User: The target is the ribonuclease P protein component from Pseudomonadota.

Target sequence: MAVRVRRLMVRSDFLKVKLGRRASTQSFVVQYLDVEAEDGLAVGFTASTKGVGNAVARNRARRRLKAVFDEVCRLNPDAAGQGKWLVLVAKAPILEIDYKYLVKDMRKALTEAGITC

Starting minibinder sequence: QQRQFTPEEKKLLQEMYQLAEEAEEKVEQGKMDFGDYIVLLFMKDQAEEGEEFEEWYNDFLEFAKEVL

A model of the two together, with the target as the first chain:
Amino acid sequence: MAVRVRRLMVRSDFLKVKLGRRASTQSFVVQYLDVEAEDGLAVGFTASTKGVGNAVARNRARRRLKAVFDEVCRLNPDAAGQGKWLVLVAKAPILEIDYKYLVKDMRKALTEAGITC
Amino acid sequence: QQRQFTPEEKKLLQEMYQLAEEAEEKVEQGKMDFGDYIVLLFMKDQAEEGEEFEEWYNDFLEFAKEVL
Repeated sequence: MAVRVRRLMVRSDFLKVKLGRRASTQSFVVQYLDVEAEDGLAVGFTASTKGVGNAVARNRARRRLKAVFDEVCRLNPDAAGQGKWLVLVAKAPILEIDYKYLVKDMRKALTEAGITC
Repeated sequence: QQRQFTPEEKKLLQEMYQLAEEAEEKVEQGKMDFGDYIVLLFMKDQAEEGEEFEEWYNDFLEFAKEVL
């Protein structure tokens, strides 16, 4: 049975991850916190308000981030057992950046965060 | 996806958007912690879902008062 990547969805999770470290790209930021391996890999997605725009744009930005994260990491069956909690924050360029560069940036940022995908 | 908001709730959402933009500007200037900013974004995102709107709005304002 494959261990699944959890979604960060409650206030207490975000209050913990805020204490973590940061890896930045041109179109998003990864805030990450080391946790116990038994707590597994967990991820939350959000988007900047000023840079990205209205609610429709922010929803699209979050969905692009999620899609790339799923392709690069979540869908790898070996990824979910790692003790890392992440929040990914979309910046405005994510709406226009070519998907191939977004994938490349995601691999680099997750490697910087110490995440094996 | 999102439920319809009353005119009063839309006004509160606009206030939240303005405060989130202020937070983003302060982060860019190095005057605010990025971690606090992502908590504000999360609370705003939860309020935008429409469930328990008053609770999330009040949590957002309380935290914004502490970090802005």

All structures and binding outcomes here are computed predictions, with no measurements behind them.

What do the binder substitutions A20E, G35R and K44N do?

Model: They are predicted to destabilize the complex greatly, so the starting sequence remains our template. Originally, binder A20 grazes target T49, G35 grazes target K18 and Q31, and K44 lies near target R58. The new design cannot be placed reliably. An arginine replacing glycine might crowd or repel target K18, but its effect is not isolated.

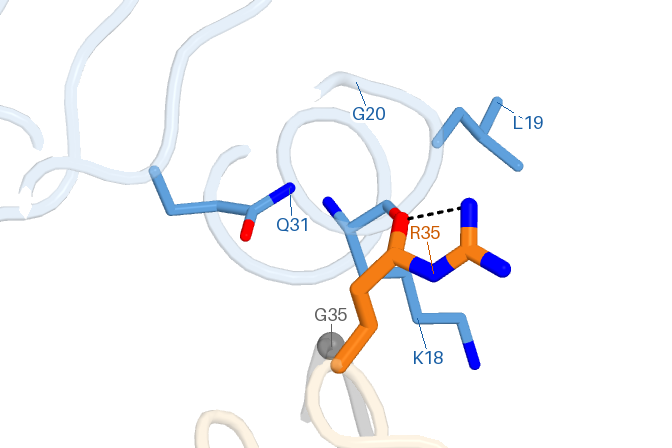
G35R is shown with the old residue in gray, the new in orange, and target K18, L19, G20 and Q31 in blue. In every panel, a dashed line is a polar contact in that particular model; the discussion ignores those that don't recur across predictions.

User: What about M32I, F42M and M43F?

Model: This design is predicted to stabilize the complex and becomes the template. In binder helix 2, F42 lies against target M9, V10, R11 and F14, whereas M42 keeps F14 and reaches the target's strand residues G44, T46 and V87. Flexible methionine may fit that surface better. Binder F43 adds target F14 to the existing R11 contact and could share the credit, while loop position 32 has no lasting contact either way.

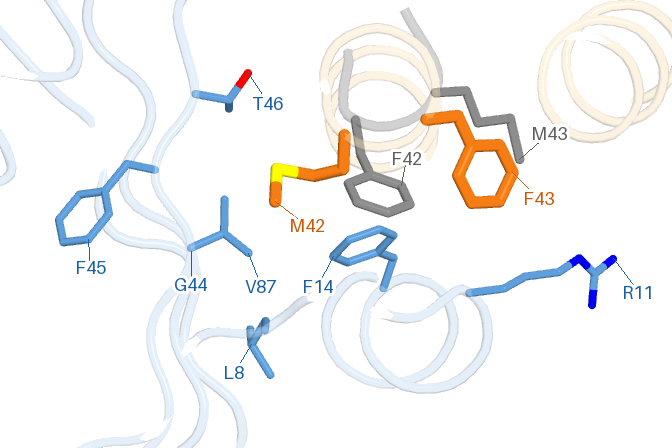
F42M and M43F are shown with target R11, F14, G44, T46 and V87.

User: How does a design with E25S, Y37L and D59E fare?

Model: It is predicted to destabilize the complex severely and is dropped. The binder sits differently, losing the E25 salt bridge to target K50 and the Y37 contact with target S48. Binder position 59 trades its salt bridge to target R11 for contact with S48. Any of these losses could contribute.

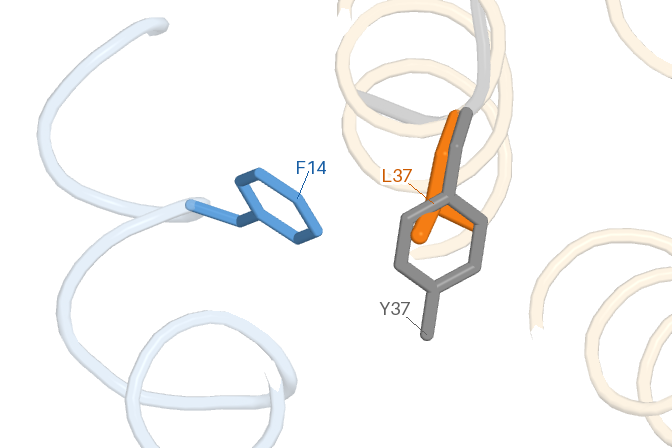
Y37L is shown with target F14, the old binder overlaid on the new pose.

User: And E24D, M42F and D45S?

Model: Strong destabilization is predicted, so the template stays. Binder D24 keeps hydrogen bonds to the backbone of target T49 and K50 but misses G51. Binder S45 still bonds to target T46 but gives up the R62 salt bridge. Phenylalanine at binder position 42 meets target M9 and F14, abandoning the strand residues that methionine reaches.

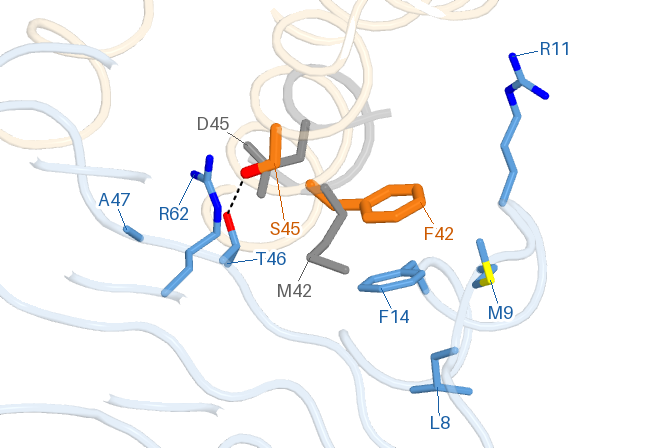
M42F and D45S are shown with target M9, F14, T46 and R62.

User: What if D45S comes with D59W?

Model: Predicted stability is essentially unchanged, and the template is kept. Binder S45 again holds target T46 without bridging R62, which binder E48 now takes up. Binder W59 rests against target R11 in place of a salt bridge. Serine is thus tolerable here, suggesting that the previous loss owes more to E24D or M42F.

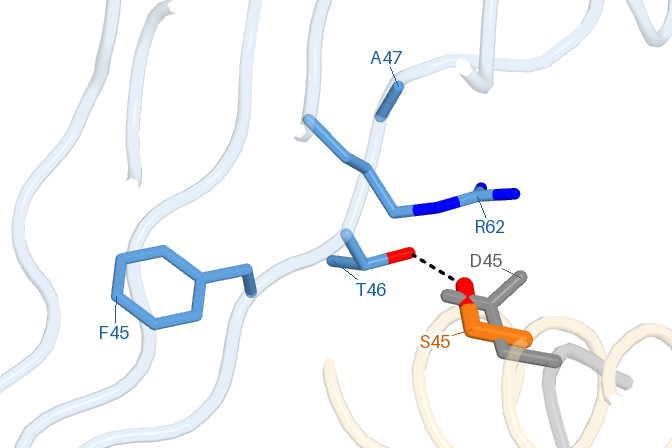
D45S is shown with target F45, T46, A47 and R62.

User: What happens with I38M and D45R?

Model: The pair is predicted to destabilize the complex sharply and is discarded. In the template, I38 nestles against target Q31, V87 and V89, and D45 pairs with target R62. No dependable arrangement emerges for the variant. Arginine facing arginine is plausibly repulsive, though losing the branched isoleucine may also matter.

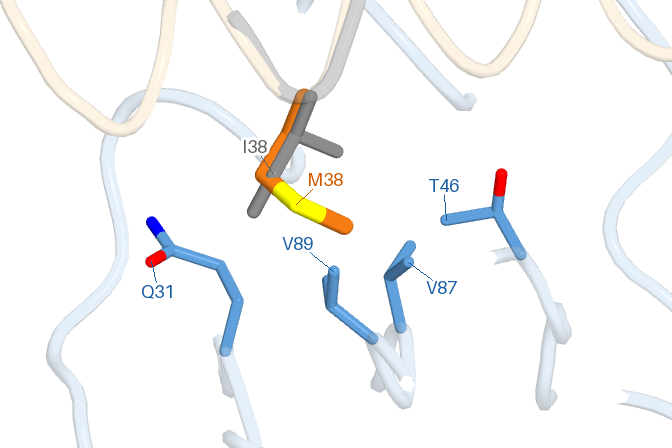
I38M is overlaid on the template's pose with target Q31, T46, V87 and V89.

User: How about A20V and D33N?

Model: They leave predicted stability about level and are not adopted. In binder helix 1, valine makes less contact with target T49 than alanine does. The binder's loop loses only a glancing contact between D33 and target K18, so both positions appear peripheral.

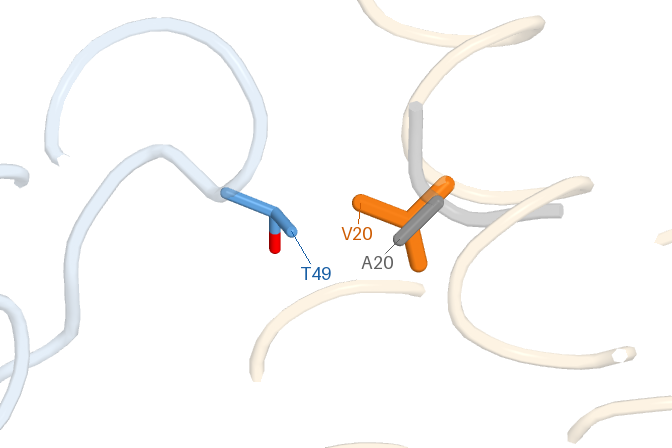
A20V is shown with target T49.

User: What do E25R and D59N do?

Model: They are predicted neither to stabilize nor to destabilize the complex appreciably, so the template stands. Salt bridges from binder E25 to target K50 and from binder D59 to target R11 fade to marginal contacts. Binder E28 now pairs with target K50, which may offset the charge reversal.

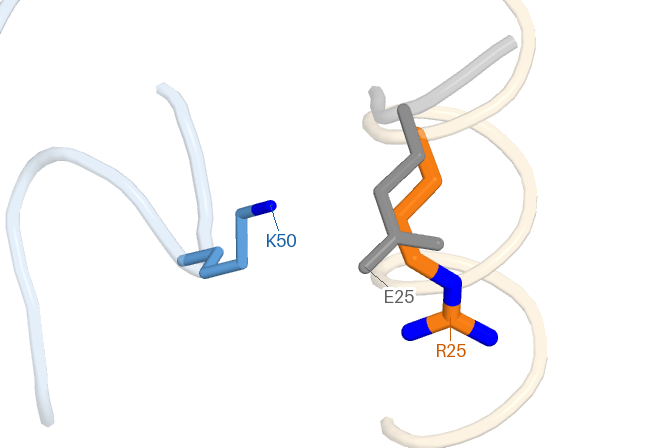
E25R is shown with target K50.

User: And D33L with K44Y?

Model: The complex is predicted to be about as stable as before, and neither is retained. Binder L33 has no persistent contact, while Y44 removes a positive charge beside target R58. Elsewhere, binder Y17 gains hydrogen bonds to the target backbone, but binder E48 loses its bridge to R58. These changes may cancel.

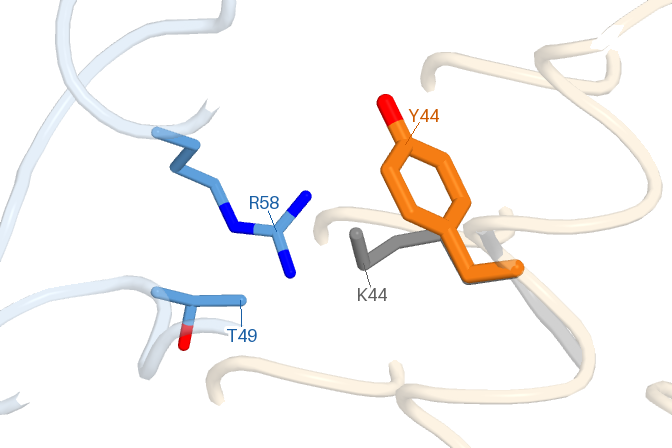
K44Y is shown with target T49 and R58.

User: What follows from F34M, Y37S and V39E?

Model: A large destabilization is predicted, and the template is unchanged. Its F34 covers target R22, V29 and V89, its Y37 meets target S48, and its V39 sits against target L15 and K18. The variant has no trustworthy placement. Removing aromatic rings and putting a charge beside leucine probably spoils the nonpolar face of binder helix 2.

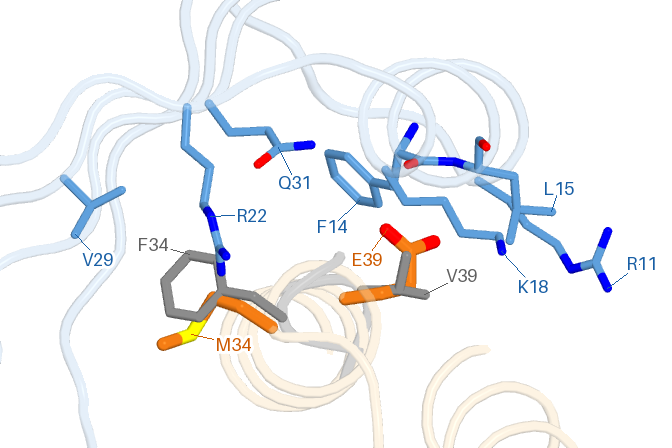
F34M and V39E are overlaid on the template's pose with target L15, K18, R22 and V29.

User: What about F43M and Q46M?

Model: Together they are predicted to stabilize the complex, giving a new template. Binder position 43 returns to methionine, keeping target R11 but releasing F14. Binder M46 holds the glutamine's contact with target F14 and adds M9. Binder V39 and W56 also gain contact with target F14 and M9, respectively. Fuller nonpolar coverage of this patch is a likely explanation, though neither substitution is tested alone.

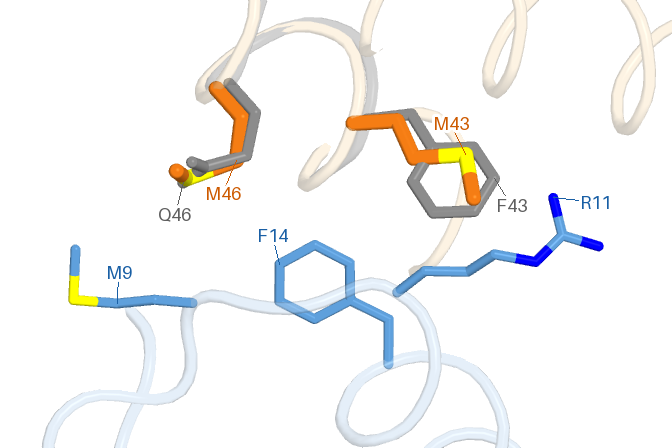
F43M and Q46M are shown with target M9, R11 and F14.

User: How do V39S, D45G and M46Y compare with that template?

Model: They are predicted to destabilize the complex heavily and are set aside. Template V39 and M46 both touch target F14, and D45 engages target T46 and R62. The variant's position is too uncertain to assign contacts. Serine offers less nonpolar surface, glycine can loosen a helix, and tyrosine may be too bulky.

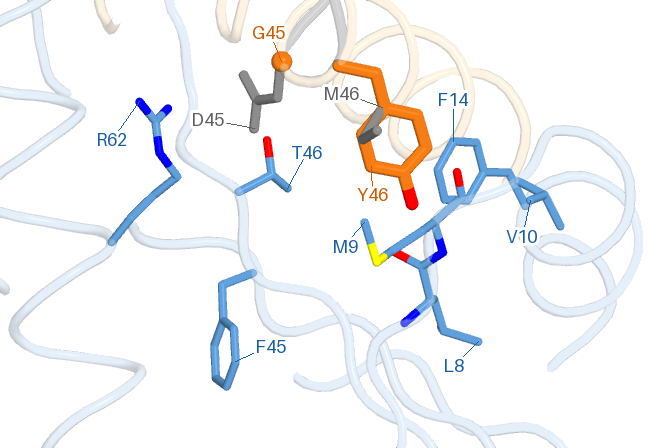
M46Y and D45G are overlaid on the template's pose with target M9, F14, T46 and R62.

User: And Q1K, D36L and L41F?

Model: This design is predicted to destabilize the complex greatly, so it goes no further. Binder position 1 stays clear of the target, and L36 forfeits the salt bridge to target K18. Binder F41 extends beyond leucine's contact with target T46 to A47, S48 and T49, while binder E21 and E25 lose target K50. The ring may displace helix 1, so added contact need not help.

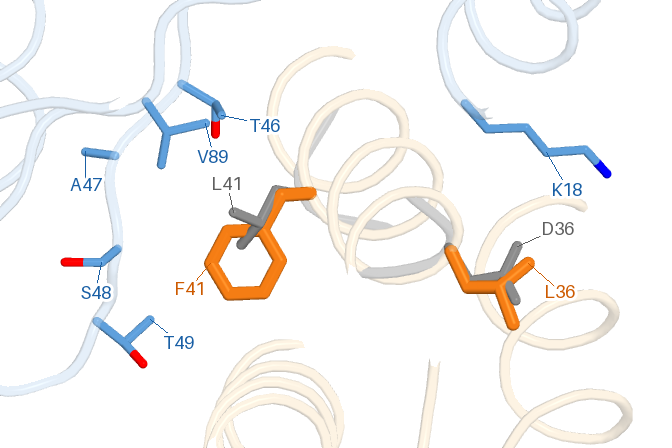
L41F and D36L are shown with target K18, T46, A47, S48 and T49.

User: What do Y37R and D45N give?

Model: The prediction is a much less stable complex, leaving the template in place. Binder Y37 only skims target S48 and T49 beforehand, while D45 bridges to target R62. No reliable binding geometry is found afterward. Adding a positive charge while removing a negative one may suit this basic surface poorly.

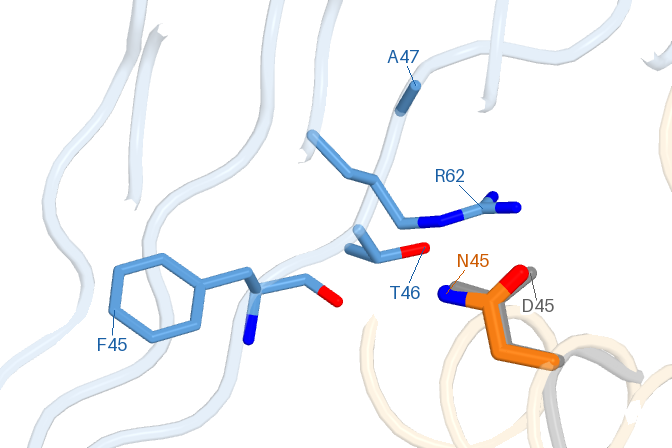
D45N is overlaid on the template's pose with target T46 and R62.

User: How about E24D, D45A and E62K?

Model: Predicted stability hardly moves, and the template stays. Binder D24 holds the backbone of target T49 and K50 but not G51, and A45 touches target T46 without the aspartate's polar bonds. Binder position 62 loses a faint contact with target R11. New contacts from binder Y17 to target T49 and R58 may compensate. With E24D and D45S each tolerated in other combinations, M42F becomes the likeliest culprit in the design that joins them.

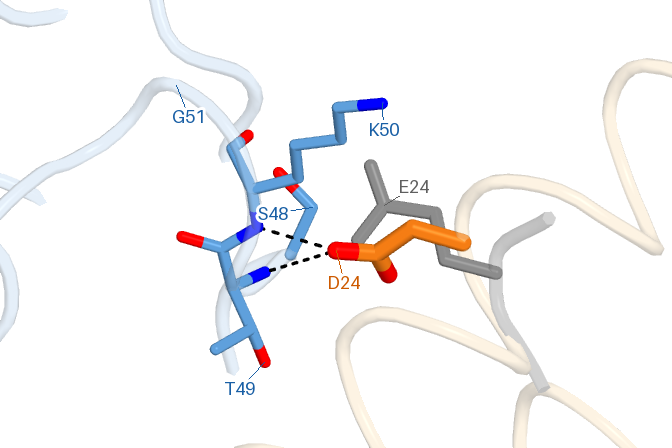
E24D is shown with target S48, T49, K50 and G51.

User: What happens with D33E and E48Q?

Model: The predicted effect on stability is neutral, and neither is carried forward. Binder E33 makes no consistent contact. Binder Q48 loses the salt bridge to target R58 and merely brushes A55, but binder D45 picks up R58, perhaps covering the loss.

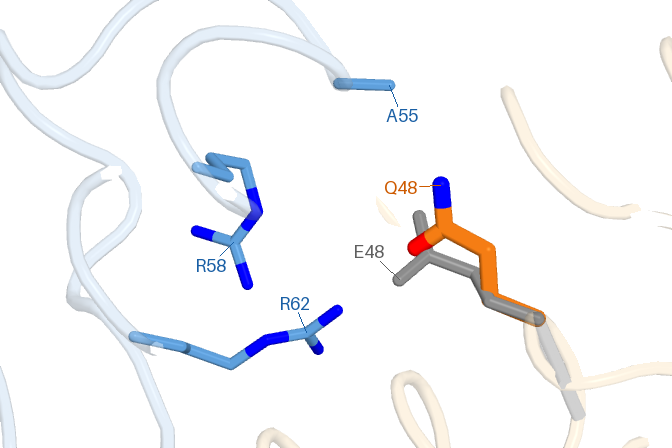
E48Q is shown with target A55, R58 and R62.

User: And E25V with E48I?

Model: These are predicted to destabilize the complex, so the template holds. Neither new side chain engages the target, and the glutamates' bridges to target K50 and R58 vanish, although binder D45 again picks up R58. Each bridge is dispensable in another design, so the cost may come from losing both or from exposing nonpolar, branched residues on helices.

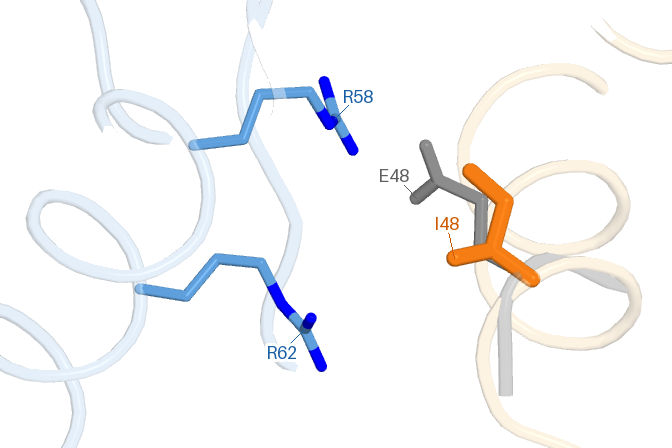
E48I is shown with target R58 and R62.

User: Which design is best overall, and what does this target want from a binder?

Model: The best carries M32I, F42M and Q46M, with position 43 back at methionine. This combination is predicted to stabilize the complex greatly relative to the start.

Final sequence: QQRQFTPEEKKLLQEMYQLAEEAEEKVEQGKIDFGDYIVLLMMKDMAEEGEEFEEWYNDFLEFAKEVL

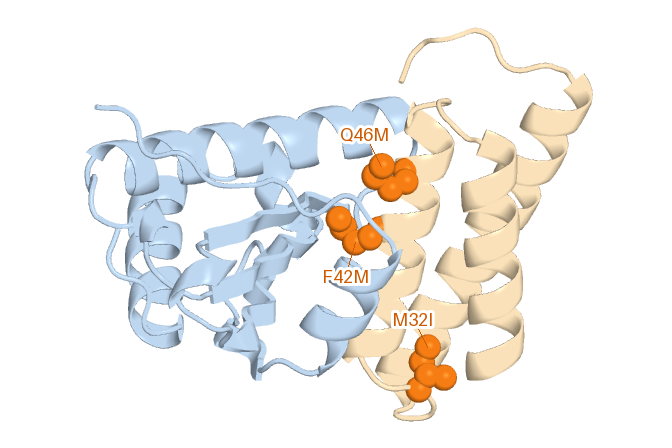
The final complex is shown with the target in pale blue, the binder in pale orange, and M32I, F42M and Q46M as orange spheres.

The predictions favor a nonpolar face on binder helix 2, bordered by acidic residues. Flexible methionines suit its center, with M42 reaching target F14, G44, T46 and V87, and M46 covering target M9 and F14. Binder F34, I38 and L41 supply hydrophobic contact with the target's strands, while binder V39, W56 and F63 cover the region around target F14 and L15.

At the edges, binder E24 hydrogen-bonds to the target backbone from T49 to G51. Binder E25, D36, D45, E48 and D59 pair with target K50, K18, R62, R58 and R11, respectively. Several of these bridges can be spared, often when a neighboring acid steps in.

The predictions disfavor designs with arginine at binder position 35 or 45, phenylalanine at 41 or 42, a polar residue at 39, a replacement for Y37, or nonpolar residues at both 25 and 48. All of these warnings come from combined substitutions, so blame on any single residue remains an inference.